The starting design is a 126-residue nanobody modelled against small ribosomal subunit protein eS24 from Nitrososphaerota. Every structure and every effect on binding described here comes from computer prediction, not from a laboratory test.

The target, which may be one domain of the protein: MNIEVKRDWMNKLLNRRELDLIISYESSTPRRDDVRKLIAEKYGVEVERVIVEKLESMFGTLKAKAHVHIYDTVEDAKRIERRHILRRHGLLEEVGKAG

The starting nanobody: QVQLVESGGGLVQAGGSLRLSCAASGLTSSIKEIAWFRRAPGKEREFVAAISWRVSITYYADSVKGRFTISRDHAKNTVSLQMNSLRPEDTAVYYCAASRRRPEGPAKEPEDYDYWGQGTRVTVSA

Here is the predicted structure of the unmutated complex.
């Protein structure tokens, strides 16, 4: 799997890094978690700070498009990202009562 | 310190191909990014392509996208630039550069790089 970073910019309004990626693969579509781990390694950040907001195959190719957010903290990601995105990343807080 | 040695330059006809190599030695575990830059006669250095040292994450200048491919051989501490569909405008001295810093964004400026090779000349004849 090869990841080409098409754009990398800082979103100062949301205080997060934005990445647009093209991912080339040989046989199977990339998993979100594999993309997260590679991006976390490149940027030297904890994997929980990396959110793959979008990952879509490109028809008729062995390529996928992705959009990724990198936050300063996991808490920032939990506060800002939509609930279904957090759920896909295992970051959605369960409804429970502390006794 | 890090030393970088480029090889593979030469003379080629338009439409042809060349493969450049950059061999890294010294404290290579400290490298975060390797890039190719080029300098045409009378021009400033311009970014060509970059790759993260430990993972296959790449960036390309728009002028070379689709024609050039950067890759690494982690076992040999080398980075290659496969240059296809060469044009006379690709004529330049090509430089390998390395950075020990994690870039805040795409490391496309010469100032983002700490170490430089001496360059290898590529000439593309019409």

Residues are numbered sequentially along each chain, without an antibody numbering scheme. The nanobody's CDR2 loop lies along a target strand, where S56 and T58 make backbone hydrogen bonds with target I3, and T58 also with target V5. V55 and I57 rest against a target helix around L38. On that helix, target K42 forms a salt bridge with the binder's E33 and a hydrogen bond with its S52. In CDR3, R102 lies against target Y43 and G44, E104 reaches target R17, and P106 sits on target D8.

Each mutant is compared with the parent sequence, meaning the best design up to that point. All replacements are in the binder.

Is binding better after S56G, or not? It is predicted to be about the same, so the parent sequence stays. S56 hydrogen-bonds to target N2 and pairs with the backbone of target I3, whereas glycine only grazes I3. The binder's Y59 and R102 also lose contacts with target Y43. Either these interactions are worth little, or something offsets their loss.

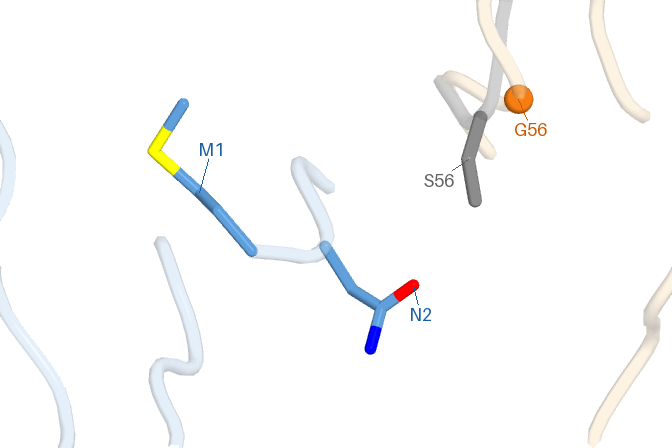
S56G near target M1 and N2, with the old side chain in gray, the new one in orange and the target's residues in blue. Here and below, any dashes link polar atoms that lie close in one sampled model; a bond that most other predictions lack is treated as absent in the text.

Do S52R and E104D together bring about stronger binding? No, predicted binding weakens greatly. In the parent sequence, S52 hydrogen-bonds to target K42 and E104 makes a backbone hydrogen bond to target R17, but the mutant cannot be placed reliably on the target. A long, positive arginine beside a lysine is a plausible problem, though its effect cannot be separated from that of E104D.

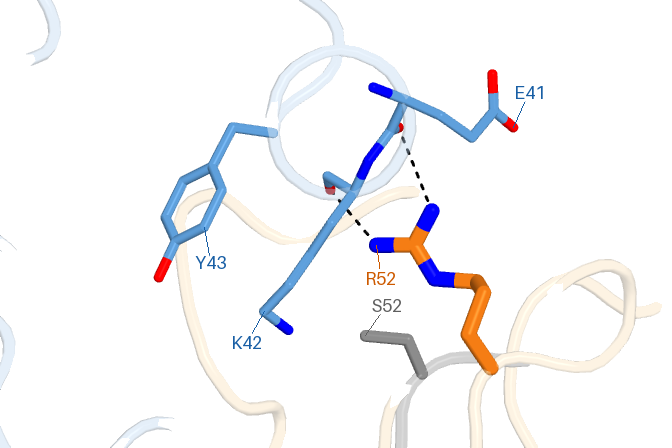
S52R with target E41, K42 and Y43.

Does P106G improve or worsen binding? It worsens predicted binding by a wide margin. P106 rests against target D8, and with glycine there the model finds no dependable arrangement of the complex. Glycine removes the side chain and loosens the backbone, and either could unsettle this part of CDR3.

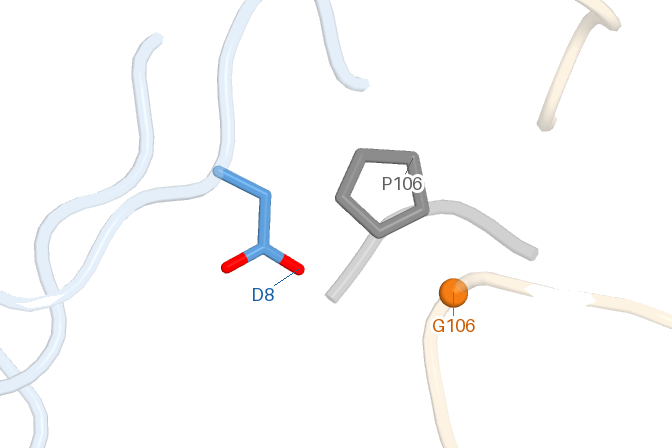
P106G with target D8.

Does T58R strengthen the nanobody's hold on the target? No, binding is predicted to get much weaker. T58 pairs with the backbone of target I3 and V5, while the mutant's position is too uncertain to read contacts from. Arginine could in principle make the same backbone bonds, so its length or charge may be what fits poorly beside the strand.

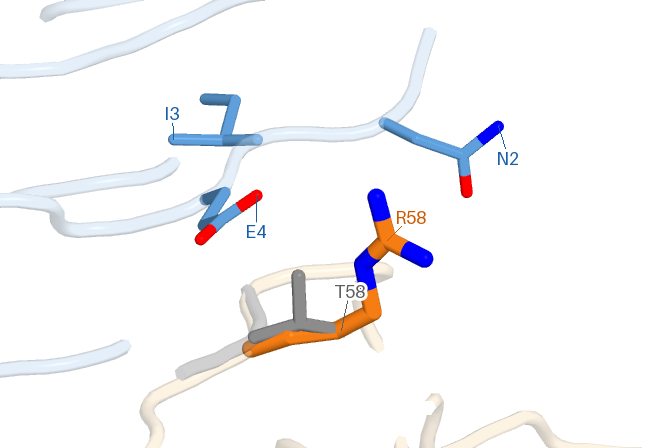
T58R with target N2, I3 and E4.

Does the S52E mutant outperform the parent sequence? No, it falls far short in the prediction. Serine's hydrogen bond to target K42 might look easy to upgrade to a salt bridge, yet the glutamate mutant has no trustworthy binding mode. The site may be too tight, and the binder's E33 already supplies a negative charge to that lysine.

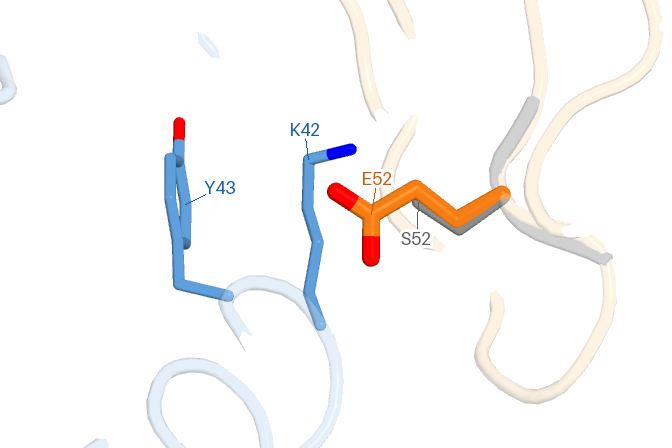
S52E laid onto the earlier design's pose, with target K42 and Y43.

Does binding drop with Y59H? No, predicted binding climbs, and this mutant becomes the parent sequence. Tyrosine lies against target V5 and K42 and hydrogen-bonds to target Y43. Histidine keeps just the V5 contact, while the binder's P103 settles against target Y43. The smaller ring may give CDR3 more room, since the direct contacts alone would not suggest a gain.

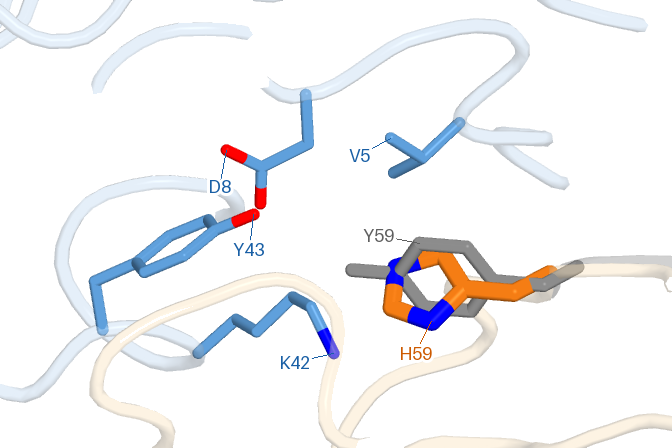
Y59H with target V5, D8, K42 and Y43.

Is binding better after T58I and P106R? No, it is computed to be far worse. Isoleucine preserves the strand pairing but lacks threonine's hydroxyl, and an additional hydrogen bond to the backbone of target I3 disappears. Proline brushes target D8, whereas arginine finds no lasting partner despite that nearby negative charge. The binder's R102 gains contact with target K42, but V55 leaves target E41 and P103 leaves target Y43. Either replacement could be responsible.

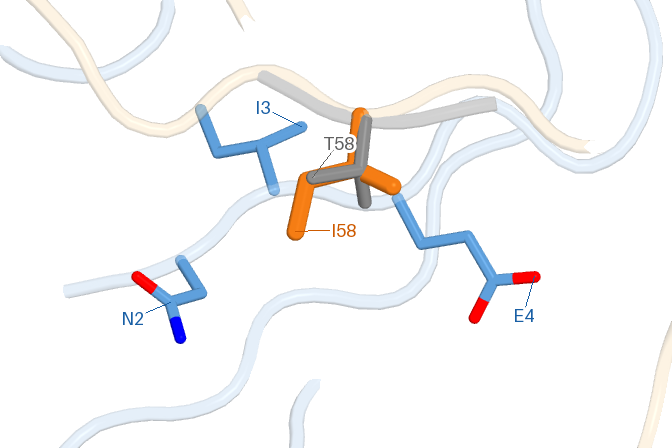
T58I with target N2, I3 and E4.

Does R54N give stronger binding than the parent sequence has? No, modelled binding weakens. R54, in CDR2, forms a salt bridge with E41 on the target helix, and the shorter, neutral asparagine hardly reaches it. A new backbone hydrogen bond from G105 to target R17 apparently does not make up for the lost charge pair.

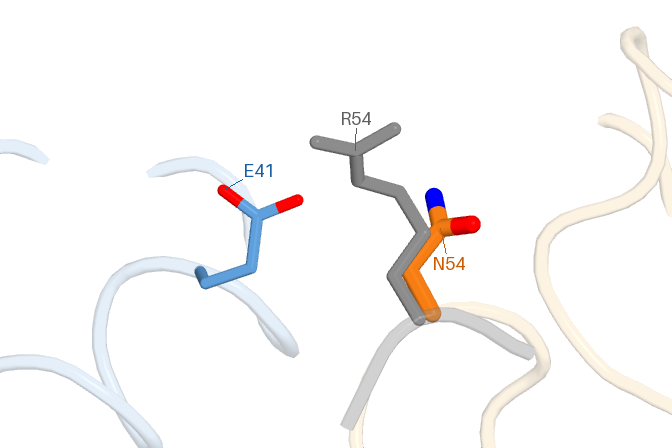
R54N with target E41.

With H59 in place, does S56G improve or worsen binding? Neither: the prediction looks neutral, and serine stays. The mutant again gives up the hydrogen bond to target N2 and the backbone pairing with target I3, along with close contact against N2. Serine seems to bring little net benefit here.

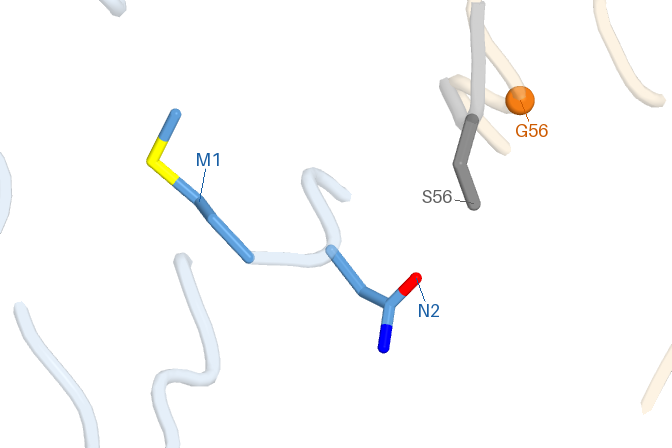
S56G with target M1 and N2.

Do T28I and P106L strengthen binding? Yes, predicted binding is stronger, and both are carried forward. Position 28, in CDR1, makes no consistent contact with the target before or after. At 106, proline only skims target D8, while leucine nestles against target V5 and D8, although P103 loses its contact with target Y43. Added hydrophobic contact on the strand is the likelier explanation, but a contribution from T28I cannot be excluded.

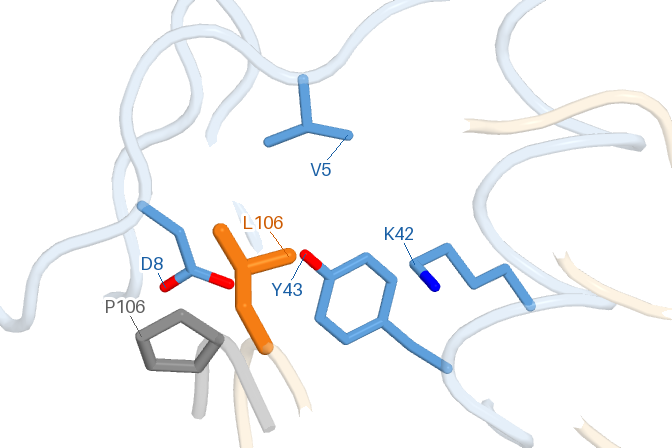
P106L with target V5, D8, K42 and Y43.

Is it fair to say that H59Y outperforms the parent sequence? No, it is predicted to do far worse. Histidine now sits only lightly against target V5 and K42, and tyrosine restores fuller contact with both, plus the hydrogen bond to target Y43. CDR3 also gains contacts with target R17, K42 and Y43, but S52 loses its hydrogen bond to target K42. The larger ring may crowd that lysine now that L106 is nearby. More contacts need not mean a better design.

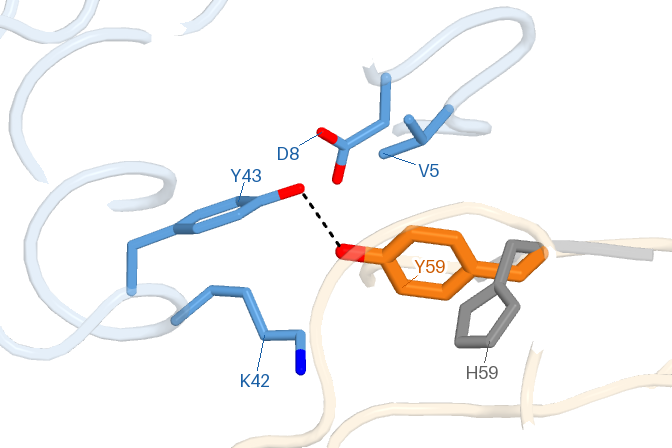
H59Y with target V5, D8, K42 and Y43.

Does binding drop with S56V and L106Y? Yes, predicted binding drops steeply. Valine keeps the backbone pairing with target I3 and still touches target N2, but no longer hydrogen-bonds to it. Tyrosine keeps leucine's contact with target D8 and loses target V5. H59 moves against that valine, and I57 loses target I39. Tyrosine may fit the space poorly, though the blame cannot be assigned to either replacement alone.

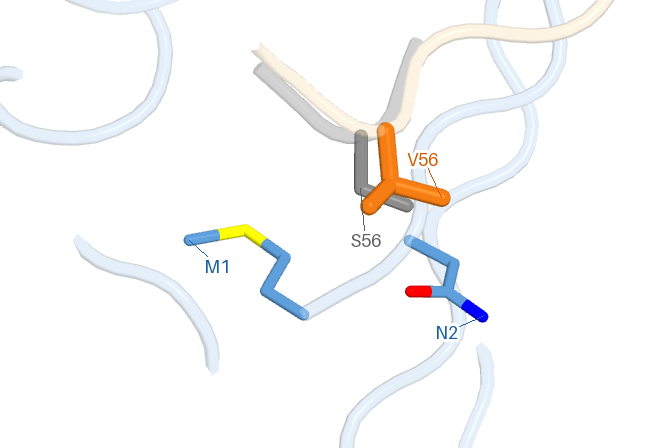
S56V with target M1 and N2.

Is binding better after G105N, or not? It is predicted to be worse. This CDR3 glycine lies just within reach of target D8, R17 and Y43, and asparagine retains only a faint contact with R17. Such light contacts explain little, but the loop may need glycine's small size or backbone freedom.

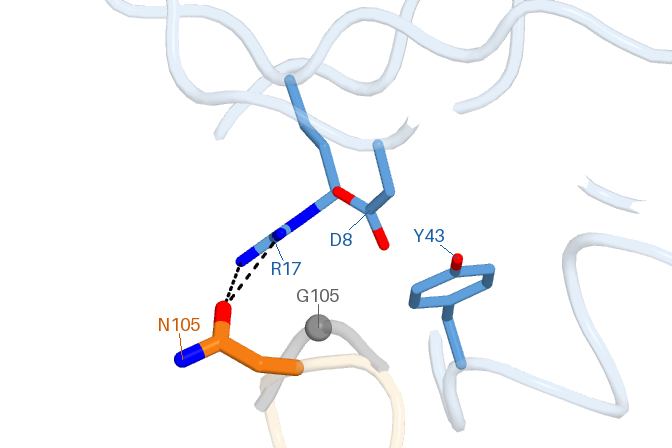
G105N with target D8, R17 and Y43.

Do S52T and E104F lead to stronger binding? No, computed binding weakens sharply. Threonine touches target K42 without making serine's hydrogen bond. Phenylalanine exchanges glutamate's glancing contact with target R17 for a place against target Y43. Meanwhile V55 loses target E41 and I57 loses target I39, suggesting that the pair loosens CDR2's grip on the helix.

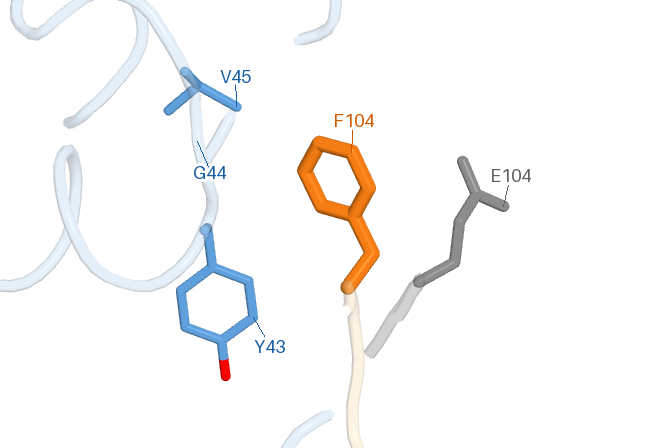
E104F with target Y43, G44 and V45.

With I28 and L106 also present, does S56G help or hurt binding? It improves predicted binding and joins the parent sequence. As before, glycine gives up serine's bonds to target N2 and I3 and only grazes I3. This time V55 gains contact with target K42, so a more flexible backbone may let its neighbour settle onto the helix. The same replacement is neutral in the earlier backgrounds, which suggests that its value depends on the surrounding sequence.

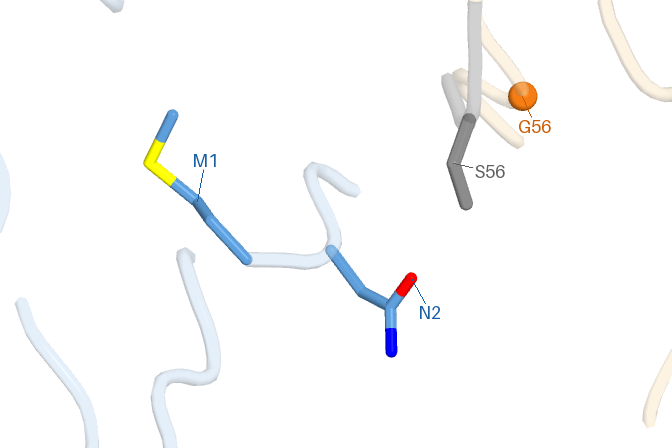
S56G with target M1 and N2.

Does I57M strengthen binding to the target? No, binding is expected to be much weaker. I57 sits between strand and helix, touching target I3, L38, I39 and K42, and the methionine mutant cannot be positioned with any certainty. Methionine is also hydrophobic, so isoleucine's compact, branched shape probably matters.

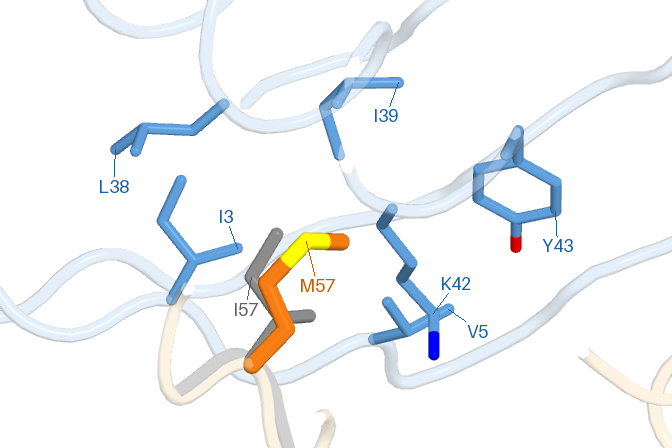
I57M laid onto the earlier design's pose, with target I3, V5, L38, I39, K42 and Y43.

Does the mutant with I57W and R102K outperform the parent sequence? No, its predicted binding is far poorer, and no reliable complex emerges. Tryptophan is probably too large for isoleucine's niche. R102 forms a salt bridge with target E41, hydrogen-bonds to that residue's backbone and lies against target Y43 and G44. Lysine keeps the charge but lacks arginine's broad, flat bonding group, so both replacements could contribute.

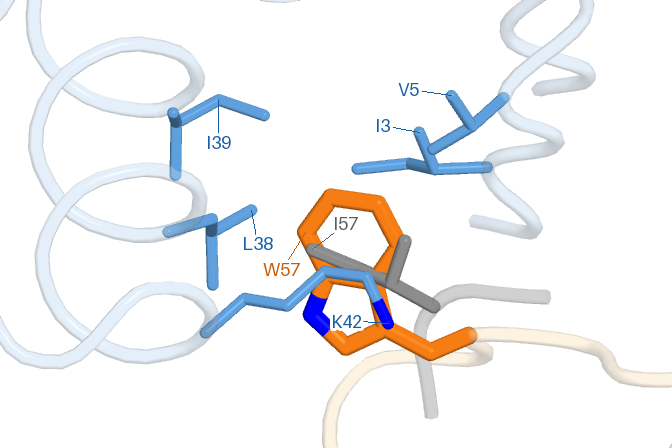
I57W with target I3, V5, L38, I39 and K42.

Does binding fall with L106F? Yes, it falls in the prediction. Phenylalanine still contacts target V5 and D8, but the backbone hydrogen bond that L106 now makes to target D8 is lost. E104 gains a salt bridge with target R17, apparently without compensating. The bulkier ring may push the loop's backbone out of position.

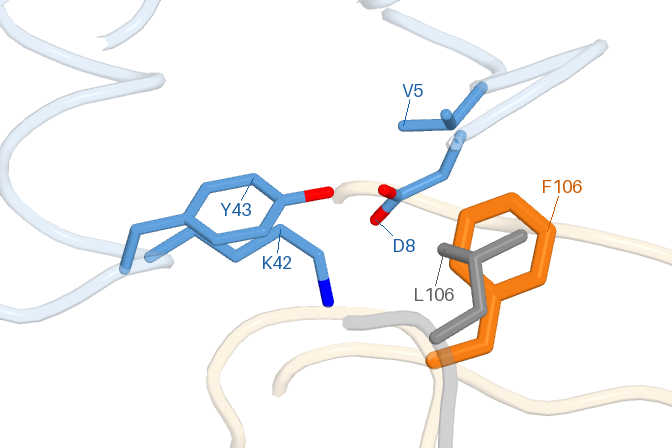
L106F with target V5, D8, K42 and Y43.

Is binding better after S52T and L106I? No, it is predicted to be far worse. The parent sequence has S52 bonded to target K42 and L106 against target V5 and D8, while the mutant has no convincing placement. Both replacements look conservative, but each adds a branch next to the backbone, which a snug site may not accept. Their separate effects are unknown.

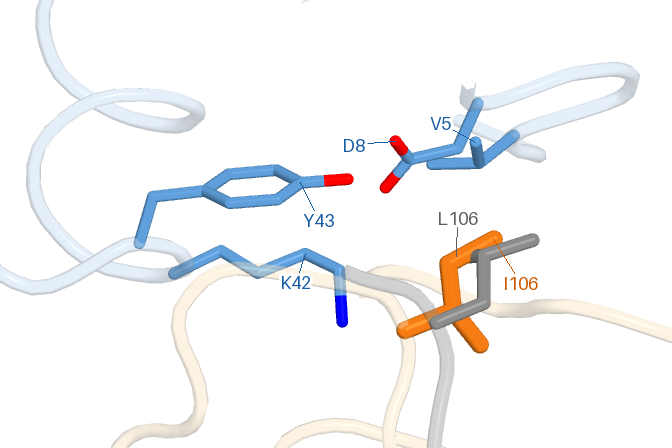
L106I with target V5, D8, K42 and Y43.

The best design overall carries T28I, S56G, Y59H and P106L. Its predicted binding is far better than that of the starting design, and its interface is modelled with confidence.

Its sequence is: QVQLVESGGGLVQAGGSLRLSCAASGLISSIKEIAWFRRAPGKEREFVAAISWRVGITHYADSVKGRFTISRDHAKNTVSLQMNSLRPEDTAVYYCAASRRRPEGLAKEPEDYDYWGQGTRVTVSA

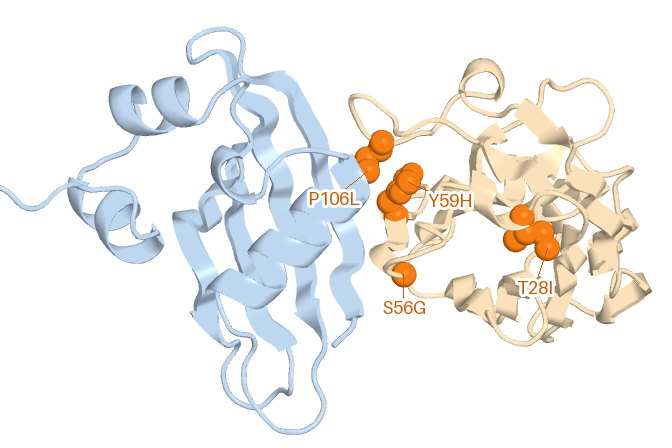
The whole final complex, with the target in pale blue, the binder in pale orange and the side chains that differ from the start as orange spheres.

The predictions favor a binder whose CDR2 pairs with the target strand at I3 and V5 while covering the neighbouring helix. Threonine suits position 58 along the strand, and isoleucine suits the hydrophobic niche at 57, supported by V55. Around this core, the target's charges are matched: the binder's E33 and a small, hydrogen-bonding S52 meet target K42, while R54 and R102 meet target E41.

Nearby, the predictions prefer modest side chains, with histidine over tyrosine at 59, glycine at 105 and, once the other retained replacements are present, glycine at 56. Leucine at 106 covers target V5 and D8 and does better than phenylalanine, though its advantage over proline is seen only together with T28I. The changes to avoid are larger or charged residues at 52, a different hydrophobic shape at 57, arginine at 58, loss of the positive charge at 54, and glycine or an aromatic ring at 106, with less certainty wherever the evidence comes from paired replacements.